Minibinder design against an SCP2 domain-containing protein from Streptosporangiales

Target sequence, possibly one domain of the full protein: MATVEQCREALQILTGRLGEMNPQARASYFGNRSISCHVTDLGVTFITRIADDGAEPVREMAPDEPPADIGLAAKSDDVLSLAATPANIARMWMAGRVKVHASMRDLLALRRLL

Starting binder, 69 residues: SSEEKEREIERIIRELQRALEEIEEVFEEFERREGGLSEEEVKEFAEKLATLAFHIIFLIAELAALMNQ

Folding the sequences together gives this model.
């Protein structure tokens, strides 16, 4: 079981790497959308926004804040594991370690760019 | 080593090719079945597609990092 601070630091590193992507690719893939990560065993949700001008600092989501455009959920140890090796997300999802939510509308728009 | 780095790049490219094929197959299945899908089935498609999309994006980011070393 990891701490809230460990998860925040790990997610900040991961989102920083996404923010370093080519600005056009970043705009294409994320489209100025919010991304949240709910840490299921700690009961905290982190949120960021990845936009044309970079990634916002990761912060804790307020309880009454509207949901993010894209959502992830995992236990604290799995958040650290995902942040360390993000390309494992599909394997982790198949094992039930990570849940990922997005609208079908956004996914169909993304399809054209892939 | 340079040889190890090149093998890792090749591995990532193969994995990326497989992921791109899989996401397209899932999109095609969604389109073929659209109109006959329950609300739950649409959510299941969306979850799988979103996961594959992140997988692809993270593979591209990993590949870019290796090529810039």
């Amino acid at each position: 079981m990891a701490t809230v601070e460990q998860c925040r630091e790990a997610l900040q590193i991961l989102t920083g790497r996404l923010g370093e992507m080519n600005p056009q690719a970043r705009a294409s893939y994320f489209g100025n959308r919010s991304i949240s990560c709910h840490v299921t065993d700690l009961g905290v949700t982190f949120i960021t926004r990845i936009a044309d001008d970079g990634a916002e600092p990761v912060r804790e989501m307020a309880p009454d804040e509207p949901p993010a455009d894209i959502g992830l959920a995992a236990k604290s140890d799995d958040v650290l594991s995902l942040a360390a090796t993000p390309a494992n997300i599909a394997r982790m999802w198949m094992a039930g370690r990570v849940k990922v939510h997005a609208s079908m509308r956004d996914l169909l728009a993304l399809r054209r760019l892939l | 080593s340079s040889e190890e780095k090149e093998r890792e790049i090749e591995r990532i490219i193969r994995e990326l090719q497989r992921a791109l094929e899989e996401i397209e197959e899932v999109f095609e299945e969604f389109e073929r079945r659209e109109g006959g899908l329950s609300e739950e089935e649409v959510k299941e498609f969306a979850e799988k597609l979103a996961t594959l999309a992140f997988h692809i994006i993270f593979l591209i980011a990993e590949l870019a990092a290796l090529m810039n070393q």

The site is a largely hydrophobic surface formed by target helices, strands and loops. In the starting model, binder helix 1 lies along the target's Met104, Leu107, Leu108, Arg111 and Leu114. Binder helix 2 reaches from the target's Met104 and Trp93, past Val100 and Ile89, to Leu18 and Tyr29.

All structures and effects here are computed by a predictive model, not measured. Each design is compared with the parent sequence, meaning the best binder up to that point.

Design 1. E24Q+F27Y+E47L is strongly disfavored by the calculation. In the parent, binder Glu24 forms a salt bridge with target Arg111, binder Phe27 lies against target Leu107, Leu108 and Arg111, and binder Glu47 hydrogen-bonds to target Trp93. The substitutions remove two charges and add a hydroxyl near leucines. The model cannot place this variant reliably, so its contacts are unknown.

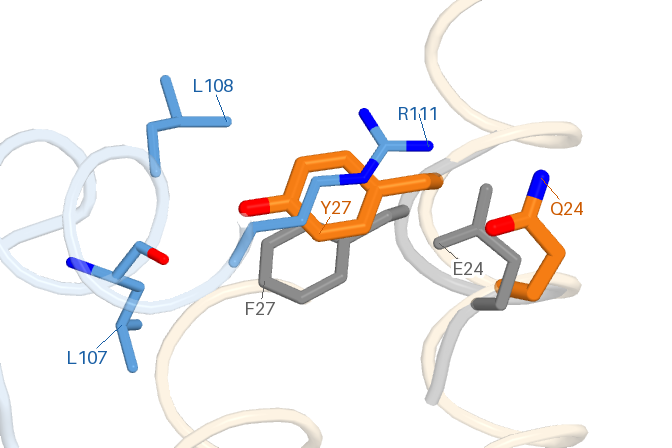
F27Y and E24Q, overlaid on the earlier pose near target Leu107, Leu108 and Arg111, with old side chains gray, new ones orange and target residues blue. In every panel, a dashed line is a polar contact in that particular model; the text goes by what most predictions agree on, which may be fewer bonds.

Design 2. E47I is expected to reduce affinity sharply, and again no dependable pose emerges. Binder Glu47 both rests against target Trp93 and hydrogen-bonds to it. Isoleucine cannot make that bond, which suggests that hydrophobic contact alone is insufficient here. Losing Glu47 could also account for design 1.

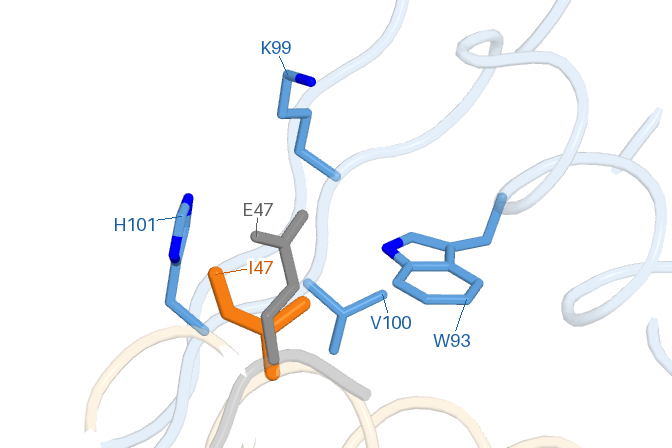
E47I, overlaid on the earlier pose, with target Trp93, Lys99, Val100 and His101.

Design 3. A46E is predicted to strengthen binding greatly. Binder Ala46 only grazes target Ala102, Met104 and Leu107. The longer glutamate lies against target Ser103, Met104 and Leu107 and hydrogen-bonds to the Met104 backbone. Filling this space while pairing with a backbone group probably outweighs the loss of binder Ala50's contact with target Leu107. This becomes the parent sequence.

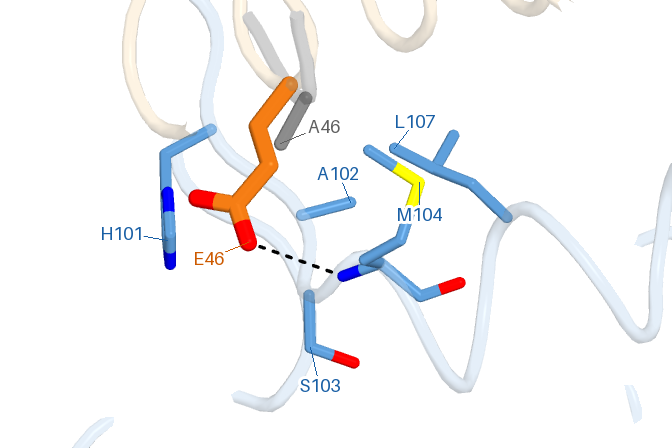
A46E beside target His101, Ala102, Ser103, Met104 and Leu107.

Design 4. F30Y+K43R+I60R is a better predicted binder. Binder Tyr30 keeps the phenylalanine's contact with target Met104, and binder position 43 has no lasting contact as either lysine or arginine. Binder Ile60 sits against target Tyr29, whereas Arg60 only brushes Tyr29 and Leu114. Binder Leu20 gains a contact with target Leu114. These changes do not clearly explain the gain or single out a substitution. All three enter the parent sequence.

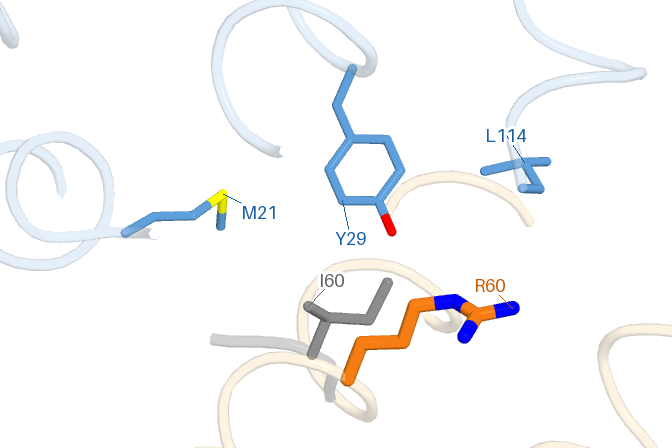
I60R with target Met21, Tyr29 and Leu114.

Design 5. L49A leaves computed binding about level. Binder Leu49 touches target Met104 and Leu107, while alanine keeps only Leu107. Binder Phe27 now reaches target Met104 and binder Ala50 regains target Leu107, so neighbors may compensate. The parent keeps Leu49.

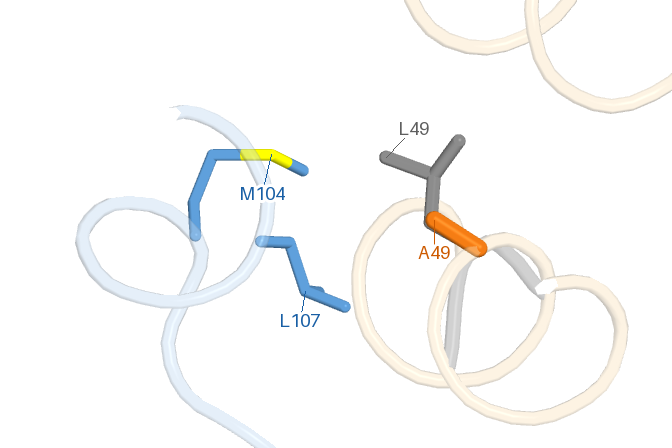
L49A next to target Met104 and Leu107.

Design 6. With A50G, predicted affinity hardly moves. Binder Ala50 rests on target Val100, while glycine makes only glancing contact with Val100 and Leu107. The methyl group seems to contribute little, and the parent is unchanged.

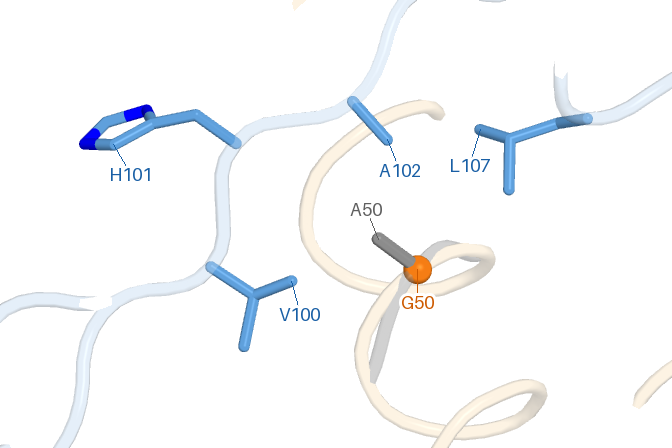
A50G with target Val100, His101, Ala102 and Leu107.

Design 7. For E31S+E46M+A53V, computed binding goes down steeply. Binder Ser31 loses the glutamate's salt bridge to target Arg111. Binder Met46 covers the same target residues as Glu46 but lacks its backbone hydrogen bond. Binder Val53 meets target Leu110 more fully than alanine does, while binder Phe54 trades target Leu72 for target Phe30. The lost polar interactions are plausible causes, though neither is tested alone.

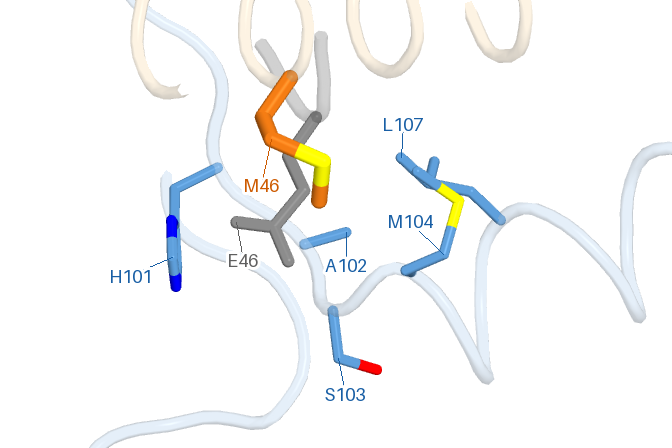
E46M beside target His101, Ala102, Ser103, Met104 and Leu107.

Design 8. F27M+A50G+F54W is a much poorer predicted binder. Binder Met27 keeps the phenylalanine's partners, and Gly50 again loosens contact with target Val100. Binder Phe54 nestles among target Ile70, Leu72, Ile89 and Val100; the larger tryptophan loses Val100 and reaches target Phe30 and Ile35. Since A50G alone is neutral, a poorer fit at 27, 54 or both is the likelier cause.

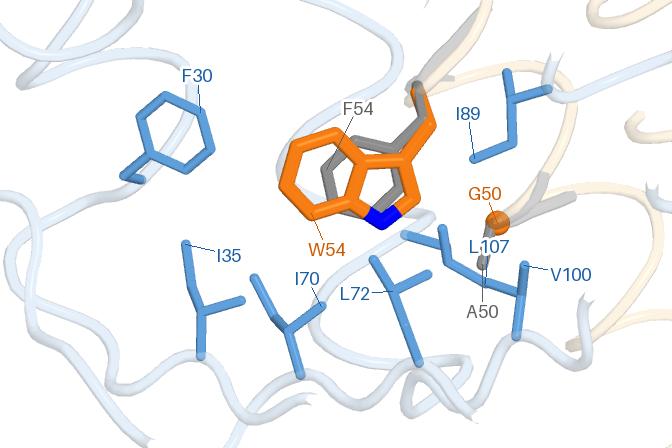
F54W and A50G among target Phe30, Ile35, Ile70, Leu72, Ile89, Val100 and Leu107.

Design 9. E15N is neutral in the calculation. Neither residue at this helix 1 position makes a persistent target contact, so the lost charge probably matters little. The substitution is not kept.

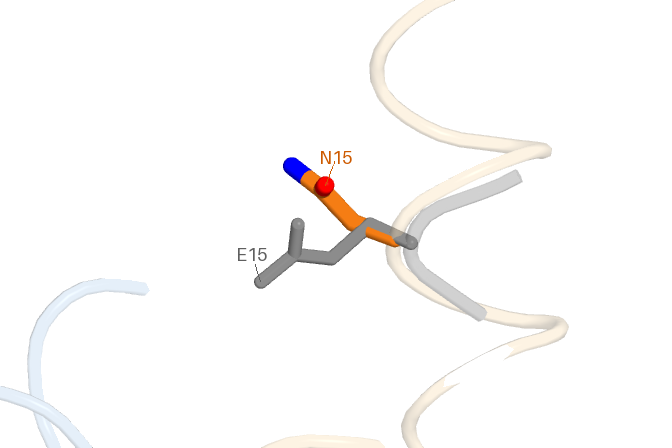
E15N, with no target residue near enough to draw.

Design 10. H55A is predicted to weaken binding substantially. Binder His55 hydrogen-bonds to the backbone of target Ala87 and lies against Ala90, whereas alanine only skims target Ile89 and Ala90. Helix 1 contacts change too: binder Phe27 leaves target Leu107, Leu108 and Arg111 for Met104. The histidine may therefore help position the whole binder.

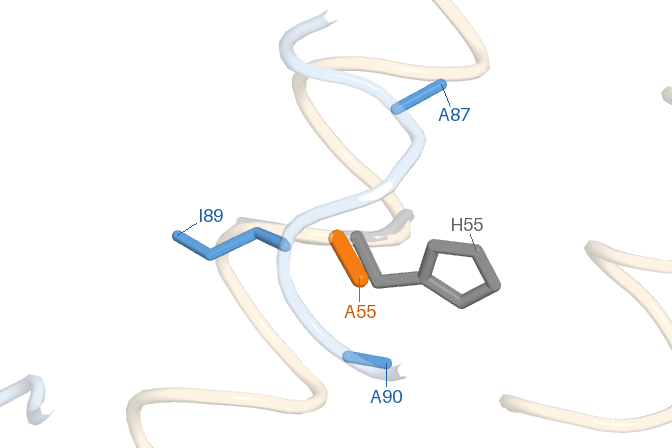
H55A near target Ala87, Ile89 and Ala90.

Design 11. L20Q has little effect on computed binding. Binder Gln20 gives up most of the leucine's contact with target Leu114. Binder Arg60 takes up that contact and hydrogen-bonds to the backbone of target Leu113, perhaps offsetting the loss. Leu20 stays in the parent.

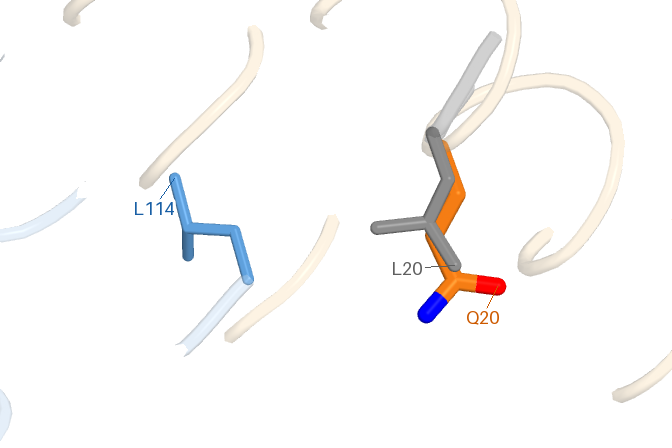
L20Q beside target Leu114.

Design 12. F27L is heavily disfavored by the calculation. Binder Leu27 still touches target Arg111 but loses Leu107 and Leu108, although binder Arg60 gains target Leu114. Hydrophobicity alone seems insufficient at 27, where the broad ring probably spans the three target side chains better.

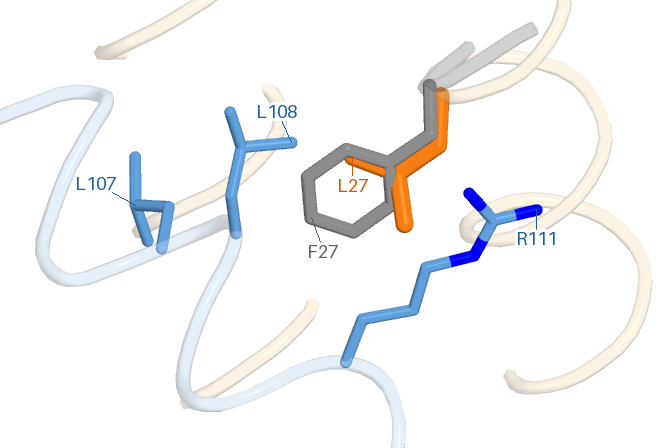
F27L with target Leu107, Leu108 and Arg111.

Design 13. E31A+F58Y+L59A is expected to reduce affinity markedly. Binder Ala31 cannot pair with target Arg111. Binder Phe58 sits among target Leu18, Pro86 and Ile89; tyrosine keeps Ile89, meets target Leu14 and Leu82, and hydrogen-bonds to target Arg17. Binder position 59 remains marginal. The binder shifts as a whole, and its Phe27 loses its usual partners. The new hydrogen bond apparently cannot compensate, but the individual effects are unresolved.

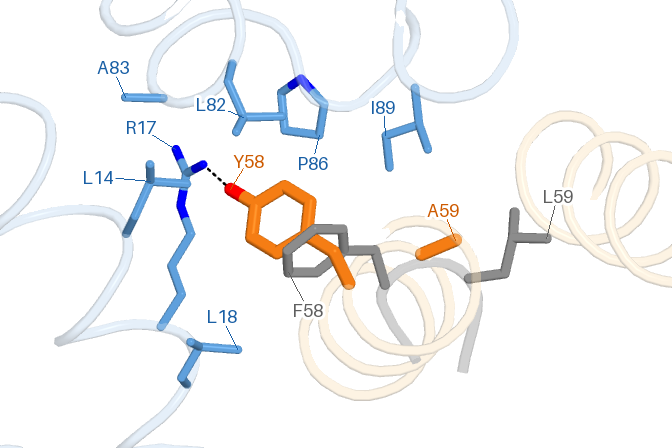
F58Y and L59A with target Leu14, Arg17, Leu18, Leu82, Ala83, Pro86 and Ile89.

Design 14. T51I gives essentially the same predicted affinity. Binder Thr51 contacts target Ala90 and Trp93, and isoleucine adds target Ile89 and Val100. Binder Glu47 also gains a hydrogen bond to the target Val100 backbone. Why these additions bring no benefit is unclear, and the parent retains Thr51.

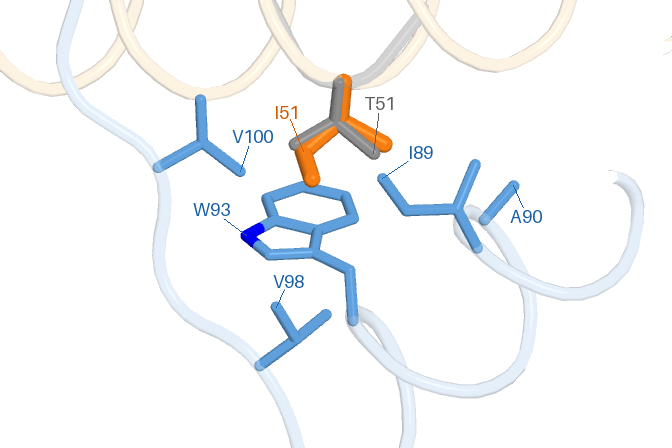
T51I among target Ile89, Ala90, Trp93, Val98 and Val100.

Design 15. E24R+E47K+L59F makes a far poorer predicted binder, with no trustworthy pose. Binder position 24 would now present a positive charge to target Arg111, and Lys47 cannot accept a hydrogen bond from target Trp93. Binder Leu59 has only slight contact with target Ala87 in the parent. Either charge reversal could be responsible, and the added bulk at 59 cannot be excluded.

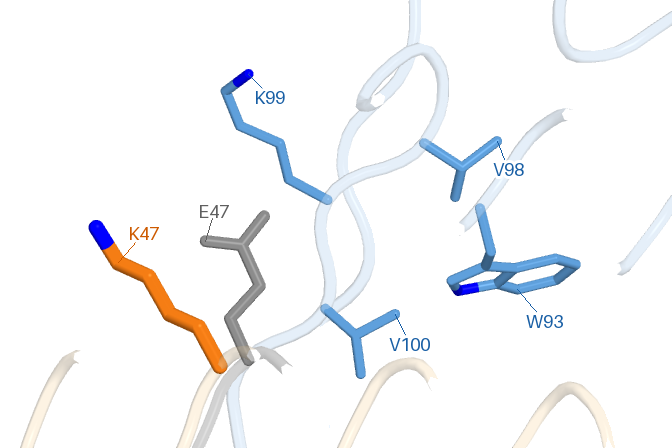
E47K near target Trp93, Val98, Lys99 and Val100.

Design 16. With E24M+L49Q+I57L, computed binding falls a long way and the binder's placement is uncertain. The substitutions remove binder Glu24's charge opposite target Arg111, put a polar group by target Met104 and Leu107, and alter the branching of binder Ile57, which lies against target Tyr29 and Phe30. Their effects cannot be separated, and the tolerance of Ala49 need not extend to glutamine.

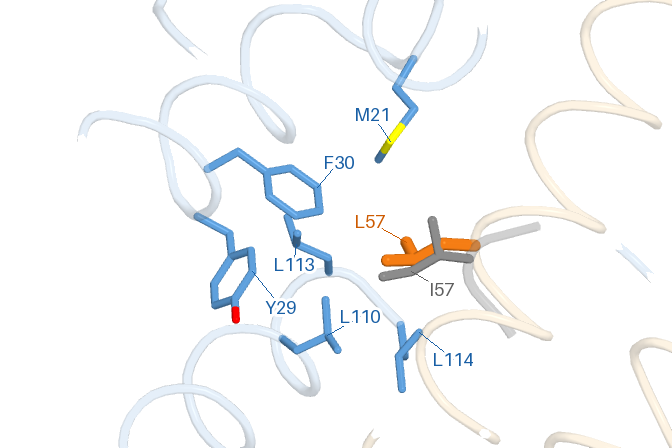
I57L with target Met21, Tyr29, Phe30, Leu110, Leu113 and Leu114.

Design 17. A61D is neither favored nor disfavored by the calculation. Binder Ala61 just reaches target Met21; aspartate contacts it more fully and forms a salt bridge with target Arg17. Meanwhile binder Phe54 exchanges target Leu72 for target Phe30, and binder Phe58 loses target Ile89, possibly cancelling the benefit. It is not adopted.

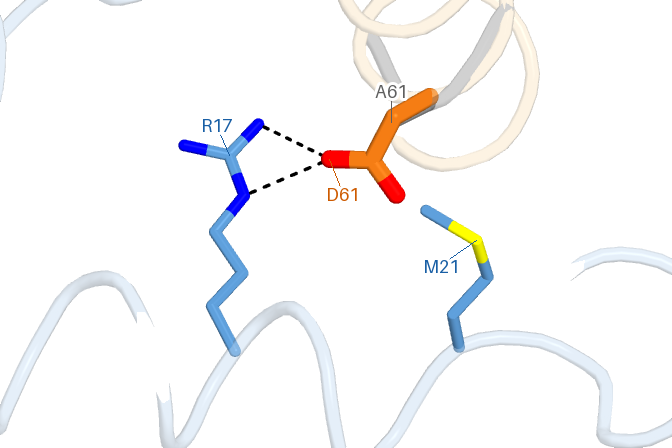
A61D beside target Arg17 and Met21.

The best design overall is design 4, which carries F30Y+K43R+A46E+I60R. It is a far better predicted binder than the start, and its interface is modelled with confidence.

Final sequence: SSEEKEREIERIIRELQRALEEIEEVFEEYERREGGLSEEEVREFEEKLATLAFHIIFLRAELAALMNQ

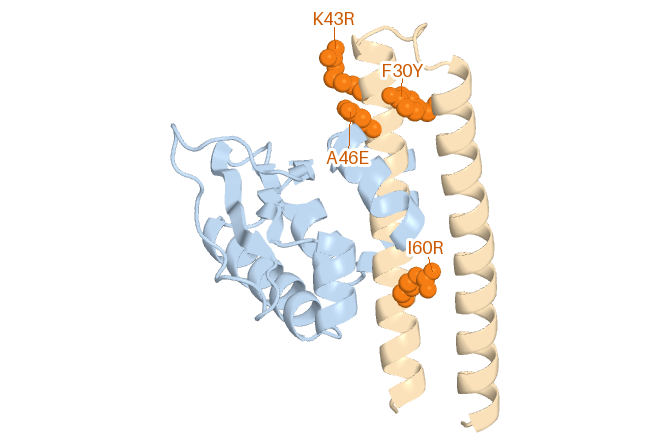
The final complex, with the target pale blue, the binder pale orange and side chains that differ from the start as orange spheres.

Against this target, the predictions favor a hydrophobic interface with a few well-placed polar groups. Single substitutions give the clearest evidence, supporting binder Phe27 across target Leu107, Leu108 and Arg111, Glu46 at the target Met104 backbone, Glu47 at target Trp93, and His55 at the target Ala87 backbone. They argue against shrinking 27 to leucine or replacing those hydrogen-bonding residues with nonpolar ones.

Evidence from combined substitutions is less direct. It favors keeping binder Phe54, Ile57 and Phe58 in the target's hydrophobic surface, without enlarging the rings, and keeping acidic Glu24 and Glu31 opposite target Arg111. Binder Tyr30, Arg43 and Arg60 are favored only as a set. Binder positions 15, 20, 49, 50, 51 and 61 each tolerate the single substitution tried, and extra contacts from 51 or 61 bring no predicted gain.